Designing a nanobody against a strand edge of an SRPBCC family protein

The edge of a beta strand poses a particular chemical problem. Its backbone offers hydrogen bonds to any partner that can lie alongside it, but the side chains around it mix hydrocarbon with charge, and a binder has to accommodate both. The target here, an SRPBCC family protein from Actinomycetota, presented such an edge near its amino terminus, beside a helix. All structures and outcomes below came from computation, and none from an experiment.

Target sequence, possibly a single domain of the protein: MVVVIEIVRQAHVDAPVDDVWAKVSDAVRAPEWFAFAERVEVRAGDGLGQLRTQHGRWGGKPAEVDQEVIAFEPGRLLAWRHVEERLNGKPAPKFAASTEFRIELAQEDGGTSVTLRSLQEPAGRVKGWLMKAFGAKDVAKAMETSLARLSGEELGQ

Starting nanobody: QVQLQESGGGLVQAGGSLRLSCAASERTESIKAMGWFRQAPGREREFLAQITIEDDIKYYAESVKDRTTISRDNAKNTVYLEMNNLNADDTGIYFCAASEIDYNVEEEAYDYWGQGTQVTVSS

Co-folded model of the target and the binder:
């Protein structure tokens, strides 16, 4: 049995959709709001097909995620897939065959609905007890922190 | 004891959608996840989706992920299954289930089961 893991968080941001898009679609601005990233380095391109490296920390250690933008719809959708993950400079243990992250925007009264979505397909055969090791709670919390920063609220850090 | 009651089954046209509900008789801190299974005639019961209660983390069988959504209403102790683009192979009994363990989607991990609701897809 193959299982897909979906983690979703949503918040209202009191800003026009074009302003929110300008911020969330700019990889260099990711550290301003996106809790997963201390820095994002653009390697090549812009928009659809952009290659970038996200730098952050997993368990206090330097972590890097090479990303390819797979959807770029101004004012609506930015998505990327994980190409390679590194922990402490070395290839990270791989529990997912694929990981996709999405930032979805929709105009609504008084601002913008912002949805963060992570889709993970486990590598190889799935066993129930192995699913505990996916770090899904940490992803969910980072999404909540990111949305709070984007909406102007700051969570204790 | 927790009791689960499914509703929303019945006849559906091919290409249509279904939306099932499962109400739990009471909230209990011991329930960590709720999910949906189905059983077609002559086949084994199969996993469709699970949602965790604390964090709303969703698990889908890959075979149905593109047309299936699991959600819940915390205020009503209710979990929902929505499935689109139905065909005859979707005919079967749909079961709601609850587990005291999250992150385990295997049938054997579920502690409480509804009686099931029939869904029949017609041409």
């Amino acid at each position: 049995m193959v299982v897909v893991i979906e983690i979703v968080r949503q918040a209202h941001v009191d800003a026009p959709v074009d302003d929110v898009w300008a911020k969330v679609s700019d990889a260099v601005r990711a550290p301003e709001w996106f809790a997963f990233a201390e820095r994002v380095e653009v390697r090549a391109g812009d928009g659809l097909g952009q290659l970038r490296t996200q730098h952050g920390r997993w368990g206090g250690k330097p972590a890097e995620v090479d990303q390819e933008v797979i959807a770029f719809e101004p004012g609506r959708l930015l998505a990327w897939r994980h190409v390679e993950e590194r922990l402490n400079g070395k290839p990270a243990p791989k529990f997912a065959a694929s990981t996709e992250f999405r930032i979805e925007l929709a105009q609504e009264d008084g601002g913008t609905s912002v949805t963060l979505r992570s889709l993970q397909e486990p590598a190889g055969r799935v066993k129930g007890w192995l699913m505990k090791a996916f770090g899904a709670k940490d992803v969910a919390k980072a999404m909540e922190t990111s949305l709070a920063r984007l909406s102007g609220e700051e969570l204790g850090q | 004891q927790v009791q689960l009651q499914e509703s929303g089954g019945g006849l559906v046209q091919a290409g249509g959608s279904l939306r099932l509900s499962c109400a739990a008789s009471e909230r209990t801190e011991s329930i960590k996840a709720m999910g949906w299974f189905r059983q077609a005639p002559g086949r084994e019961r199969e996993f469709l989706a699970q949602i965790t209660i604390e964090d709303d983390i969703k698990y889908y069988a890959e075979s149905v992920k593109d047309r299936t959504t699991i959600s819940r209403d915390n205020a009503k102790n209710t979990v929902y299954l929505e499935m689109n683009n139905l065909n005859a192979d979707d005919t079967g009994i749909y079961f709601c289930a609850a587990s005291e363990i999250d992150y385990n989607v295997e049938e054997e991990a579920y502690d409480y089961w509804g009686q099931g609701t029939q869904v029949t897809v017609s041409s």

Numbering runs sequentially along each chain and follows no antibody scheme. In the starting model, the backbones of binder Lys58, Tyr60 and Glu62 were hydrogen-bonded to those of target Glu6, Val4 and Val2, respectively. In the binder's CDR2 loop, Ile57 and Tyr59 lay against nonpolar side chains, while Glu54 and Asp55 formed salt bridges with target Lys137. Framework Lys65 paired with target Glu121, and Tyr103 in CDR3 rested on target Lys132. Each candidate carried one or two substitutions in the binder and was compared with the current lead, initially this starting design.

The predicted effect of I101W on binding was unfavorable. Neither isoleucine nor tryptophan at this CDR3 position kept a steady contact with the target. The large indole ring thus brought no new packing, and the contacts did not explain the loss.

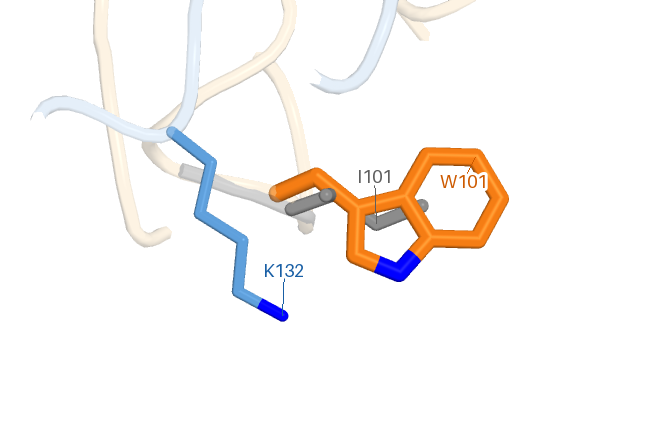
I101W near target Lys132, with the old side chain in gray, the new one in orange and the target in blue. In every panel, a dashed line is a polar contact in that particular model; some don't hold up in repeat predictions, and the text doesn't count them.

I57E + Y103Q was evaluated for binding, and the computed call was strongly unfavorable. Binder Ile57 had packed against target Ile7 and Ala136, and Tyr103 against Lys132; with both replaced, the nanobody could not be placed on the target with confidence. Putting polar groups where hydrocarbon and an aromatic ring had been was a plausible cause, although the pair could not show which mattered more.

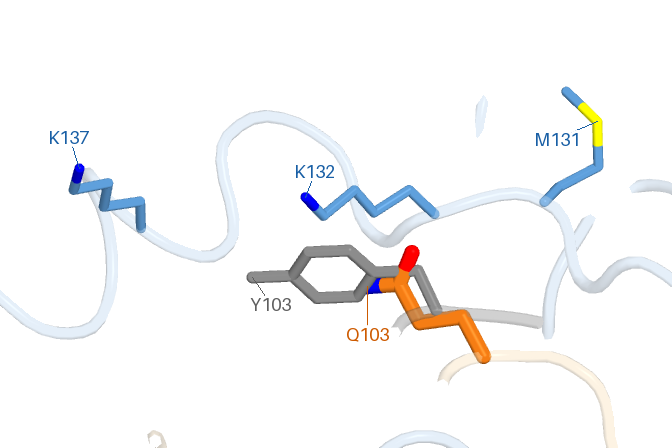
Y103Q with target Met131, Lys132 and Lys137.

In summary, D56G + I57V was a large predicted setback. In CDR2, Asp56 had only grazed target Glu6 and Arg9, and glycine made no lasting contact. Val57 still met target Ile7 and Ala136, and a salt bridge appeared between binder Asp102 and target Lys132. Valine, one carbon smaller than isoleucine, may have filled the space less well, or glycine may have loosened the loop.

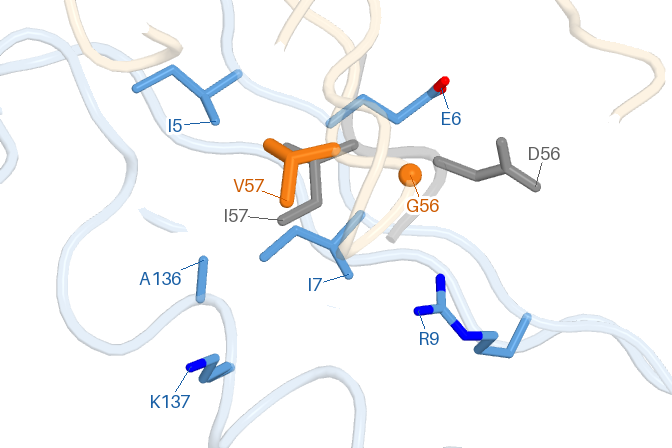
D56G + I57V among target Ile5, Glu6, Ile7, Arg9, Ala136 and Lys137.

For N104D + V105S, the modelled effect on binding was unfavorable. The faint contact of CDR3 Asn104 with target Gly128 disappeared with aspartate, while Ser105 brushed target Met1 and Val3 as valine had. A hydroxyl may have suited those nonpolar neighbors poorly, but the added negative charge could also have contributed.

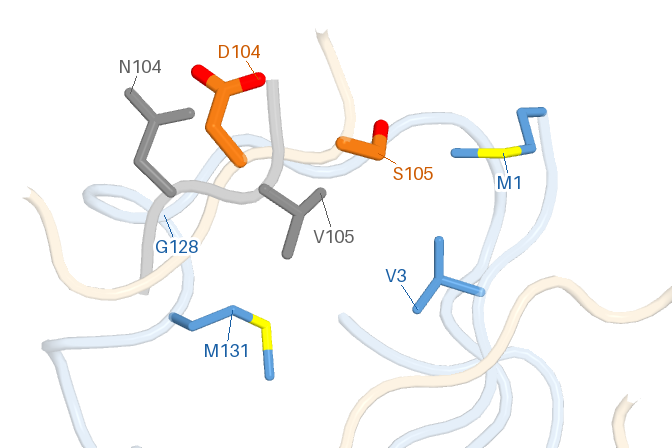
N104D + V105S near target Met1, Val3, Gly128 and Met131.

When Y59F was evaluated, the predicted call was favorable. Phenylalanine kept the packing of this CDR2 ring on target Val3, Ile5 and Met131, and binder Asp102 gained a salt bridge with target Lys132. A hydroxyl among nonpolar groups gives up water with little in return, so removing it probably suited the patch. The same bridge had appeared in a failed candidate and was a weaker explanation. Y59F became the current lead.

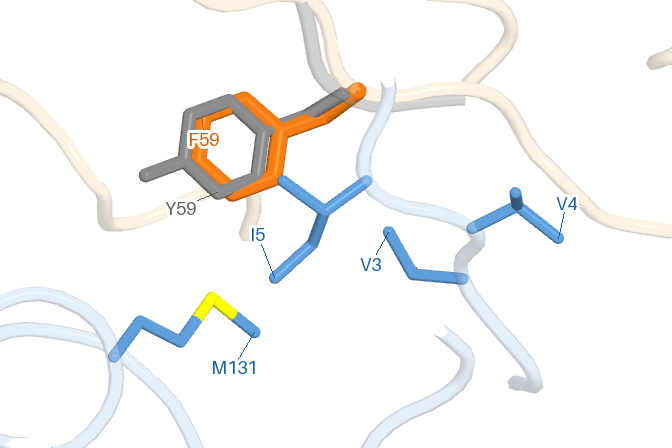
Y59F beside target Val3, Val4, Ile5 and Met131.

K58L amounted to a predicted improvement. Leucine preserved the backbone hydrogen bond from this CDR2 position to target Glu6 and added packing against that residue. Elsewhere, binder Lys65 gained a salt bridge with Glu6, and binder Asp55 lost its bridge with target Lys137. Lysine might seem the natural neighbor for glutamate, but Lys58 had not paired with its charge. Leucine perhaps covered the glutamate's hydrocarbon stem while leaving the carboxylate to Lys65. The current lead now carried Y59F + K58L.

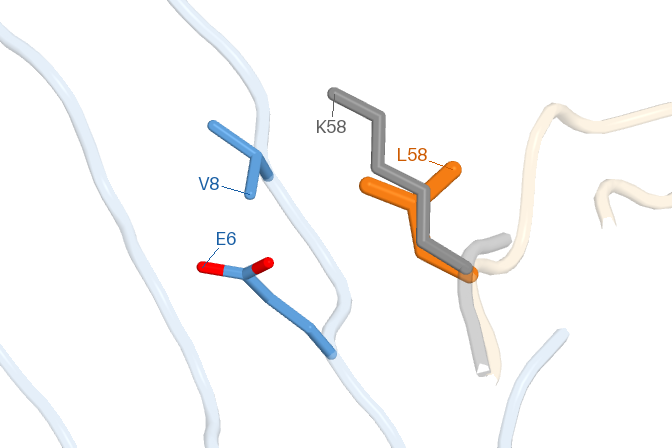
K58L next to target Glu6 and Val8.

The computed effect of E106D on binding was essentially null. Glu106 in CDR3 had no steady partner on the target, and aspartate only skimmed Gly128. Shortening the side chain while keeping its charge apparently mattered little, and the substitution was not retained.

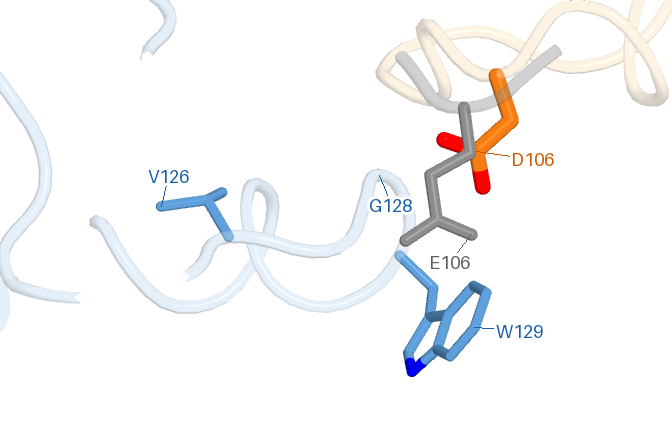
E106D near target Val126, Gly128 and Trp129.

I57D was assessed next, and the prediction for binding was strongly unfavorable. Where isoleucine had packed on target Ile7 and Ala136, aspartate left no reliable model of the complex. This time the substitution stood alone, so an acid at binder position 57 was enough to do the damage. A carboxylate is costly to strip of water, and those nonpolar partners probably offered no compensation.

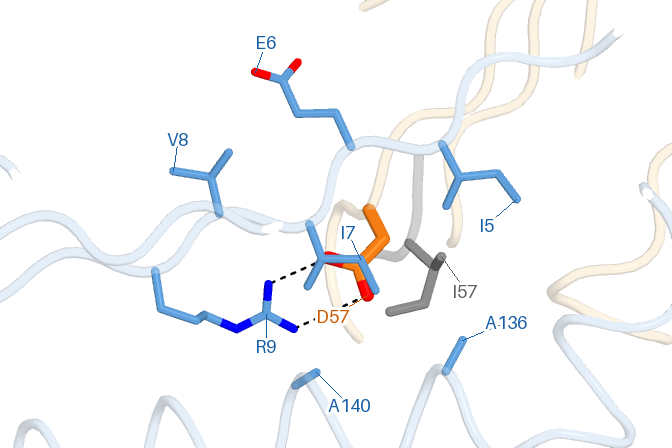
I57D with target Ile5 through Arg9, Ala136 and Ala140.

E108S came out as a neutral change in the prediction. Neither side chain at this CDR3 position engaged the target steadily, which fitted the indifference to losing a charge there. The current lead kept Glu108.

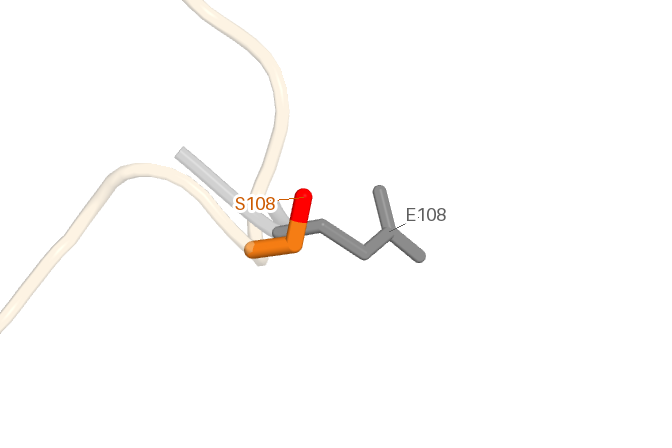
E108S, with no target residue close enough to be drawn.

The predicted effect of S99A + E106D on binding was about nil. Position 99 in CDR3 had no steady target contact as serine or as alanine. Asp106 now formed a salt bridge with target Lys127, which glutamate had not done. Exposed ion pairs compete with water and often contribute little, as may have happened here. The pair was not adopted.

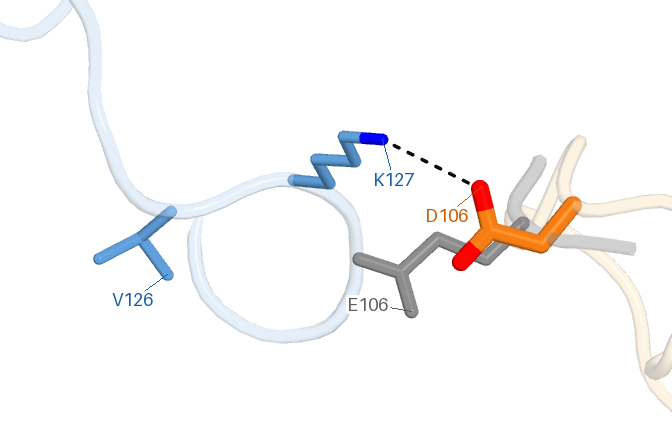
E106D beside target Val126 and Lys127.

On evaluation of I57L, the computed call on binding was strongly unfavorable. Leucine kept target Ile7 and Ala136 as partners and also reached Ile5, but the salt bridge from binder Lys65 to target Glu6 was lost. Leucine and isoleucine have the same atoms and differ in where they branch. Taken with the acids and valine, this suggested a site that required the shape of isoleucine as well as its hydrophobicity.

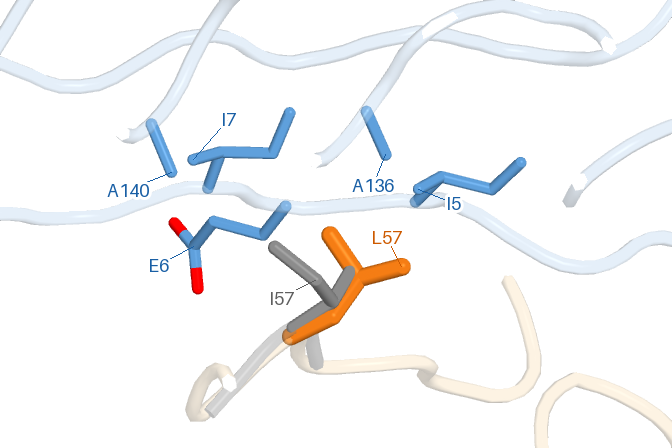
I57L among target Ile5, Glu6, Ile7, Ala136 and Ala140.

In brief, E106W was a predicted setback. Tryptophan, like the glutamate it replaced, found no steady contact with the target. Exchanging a well-hydrated charge for a large ring with no target surface to cover may have been costly, though the contacts gave no direct evidence.

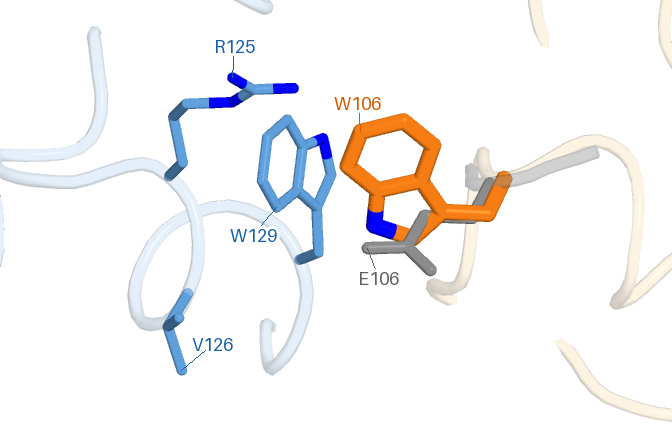
E106W near target Arg125, Val126 and Trp129.

For E106V, the expected effect on binding was unfavorable. Valine made only a glancing contact with target Gly128, where glutamate had made none. Since aspartate had touched the same residue harmlessly, the nonpolar character of valine was a likelier cause than the contact.

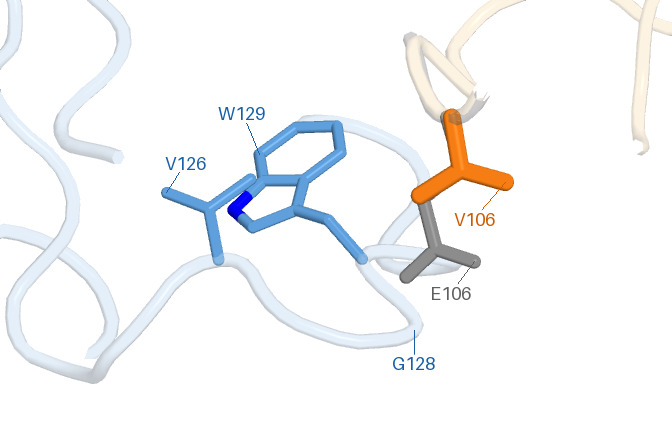
E106V with target Val126, Gly128 and Trp129.

E106I was evaluated, and the modelled call was strongly unfavorable. Isoleucine also grazed target Gly128, and binder Phe59 gained packing on target Leu130. These contacts did not account for the size of the loss. The outcome did extend a pattern, since hydrophobic residues of different sizes had all fared worse than the acids at position 106.

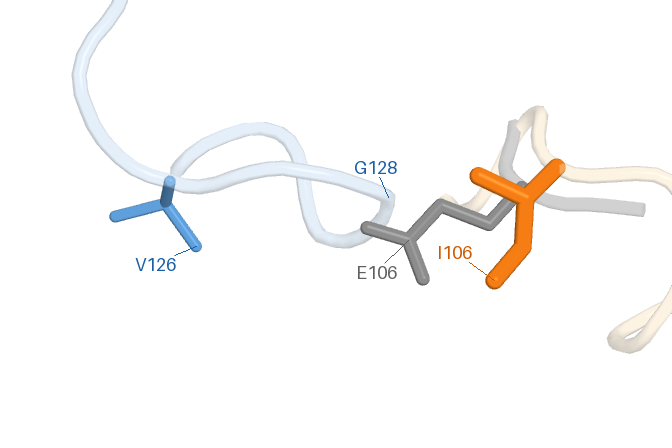
E106I beside target Val126 and Gly128.

The summary for S99A + E106K was a predicted improvement. Neither CDR3 position held a steady target contact before or after, so no new interaction at these positions explained the gain. Because S99A + E106D had been neutral, lysine appeared preferable to aspartate alongside Ala99, perhaps through loop conformation or overall charge. Lysine was never tried alone, so alanine might also have been needed. Both substitutions joined the current lead.

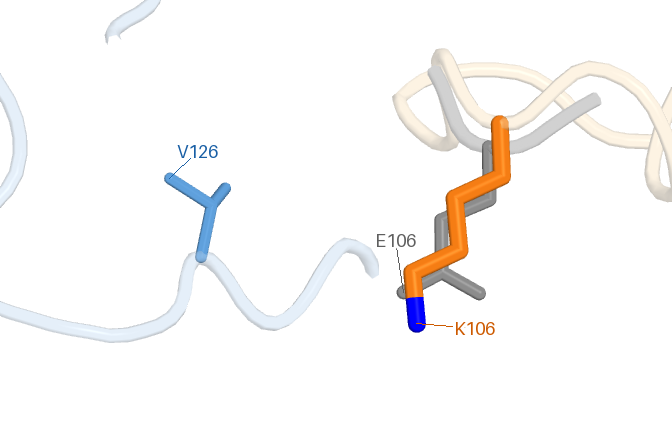
E106K near target Val126.

The computed effect of L58I + Y103K on binding was strongly unfavorable. Ile58 retained the backbone hydrogen bond and packing with target Glu6, but binder Lys65 lost its bridge to that residue. Tyr103, which by then rested on target Ala136, gave way to a lysine with no steady contact. Losing the ring, placing a positive charge near the target's lysines or altering the branching at position 58 could each have contributed.

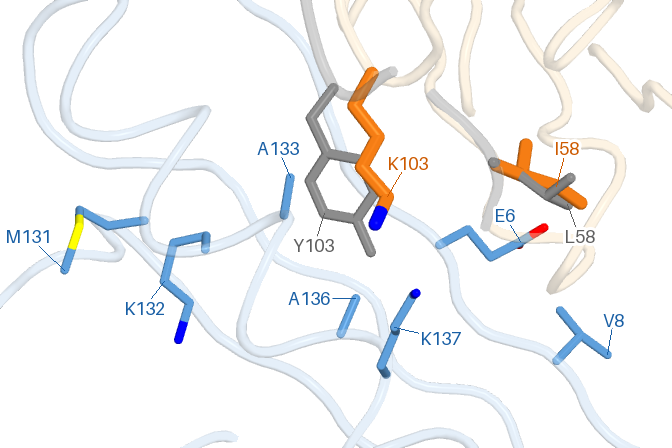
L58I + Y103K with target Glu6, Val8, Met131, Lys132, Ala136 and Lys137.

V105A was assessed for binding, and the predicted call was unfavorable. Alanine kept valine's light contacts with target Met1 and Val3 and brushed Trp129 as well, but binder Tyr103 no longer packed on target Ala136. Valine may have helped to hold CDR3 in position, which would also fit the earlier loss with N104D + V105S.

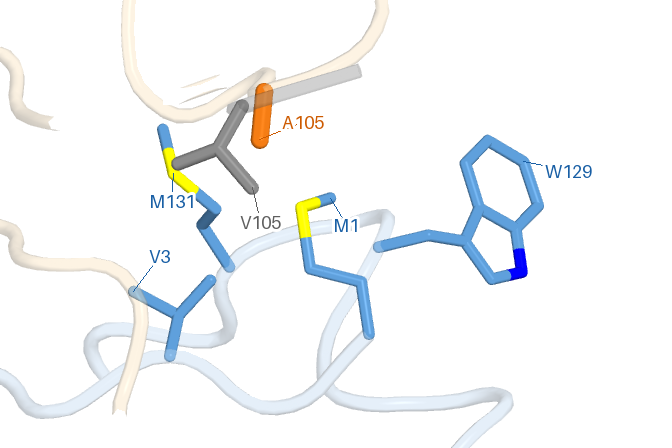
V105A near target Met1, Val3, Trp129 and Met131.

The best design overall carried K58L + Y59F + S99A + E106K. It was predicted to bind far better than the starting nanobody, and its interface was modelled with confidence.

Final sequence: QVQLQESGGGLVQAGGSLRLSCAASERTESIKAMGWFRQAPGREREFLAQITIEDDILFYAESVKDRTTISRDNAKNTVYLEMNNLNADDTGIYFCAAAEIDYNVKEEAYDYWGQGTQVTVSS

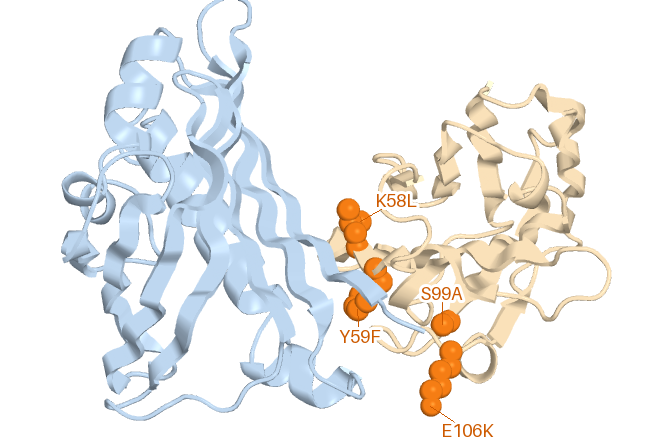
The final complex, with the target in pale blue, the binder in pale orange and the side chains that differ from the start as orange spheres.

The predictions favored a binder that paired its backbone with the target's strand edge, through binder positions 58, 60 and 62, and fitted nonpolar side chains around that pairing. They favored isoleucine at 57 against target Ile7 and Ala136, leucine at 58 against Glu6, and phenylalanine at 59 against Val3 and Ile5. Around this core, binder Glu54 paired with target Lys137, Asp55 hydrogen-bonded to Arg9, and Lys65 paired with Glu6, although those binder positions were never varied.

In CDR3, the predictions supported keeping Val105 and, less certainly because it was only changed in pairs, Tyr103 against target Ala136. Position 106 did best with a charged side chain, particularly lysine accompanied by Ala99. The changes they disfavored were an acid or a differently shaped hydrocarbon at 57, a smaller residue at 105, hydrophobic residues at 106, and tryptophan at 101, where it found no target surface to cover.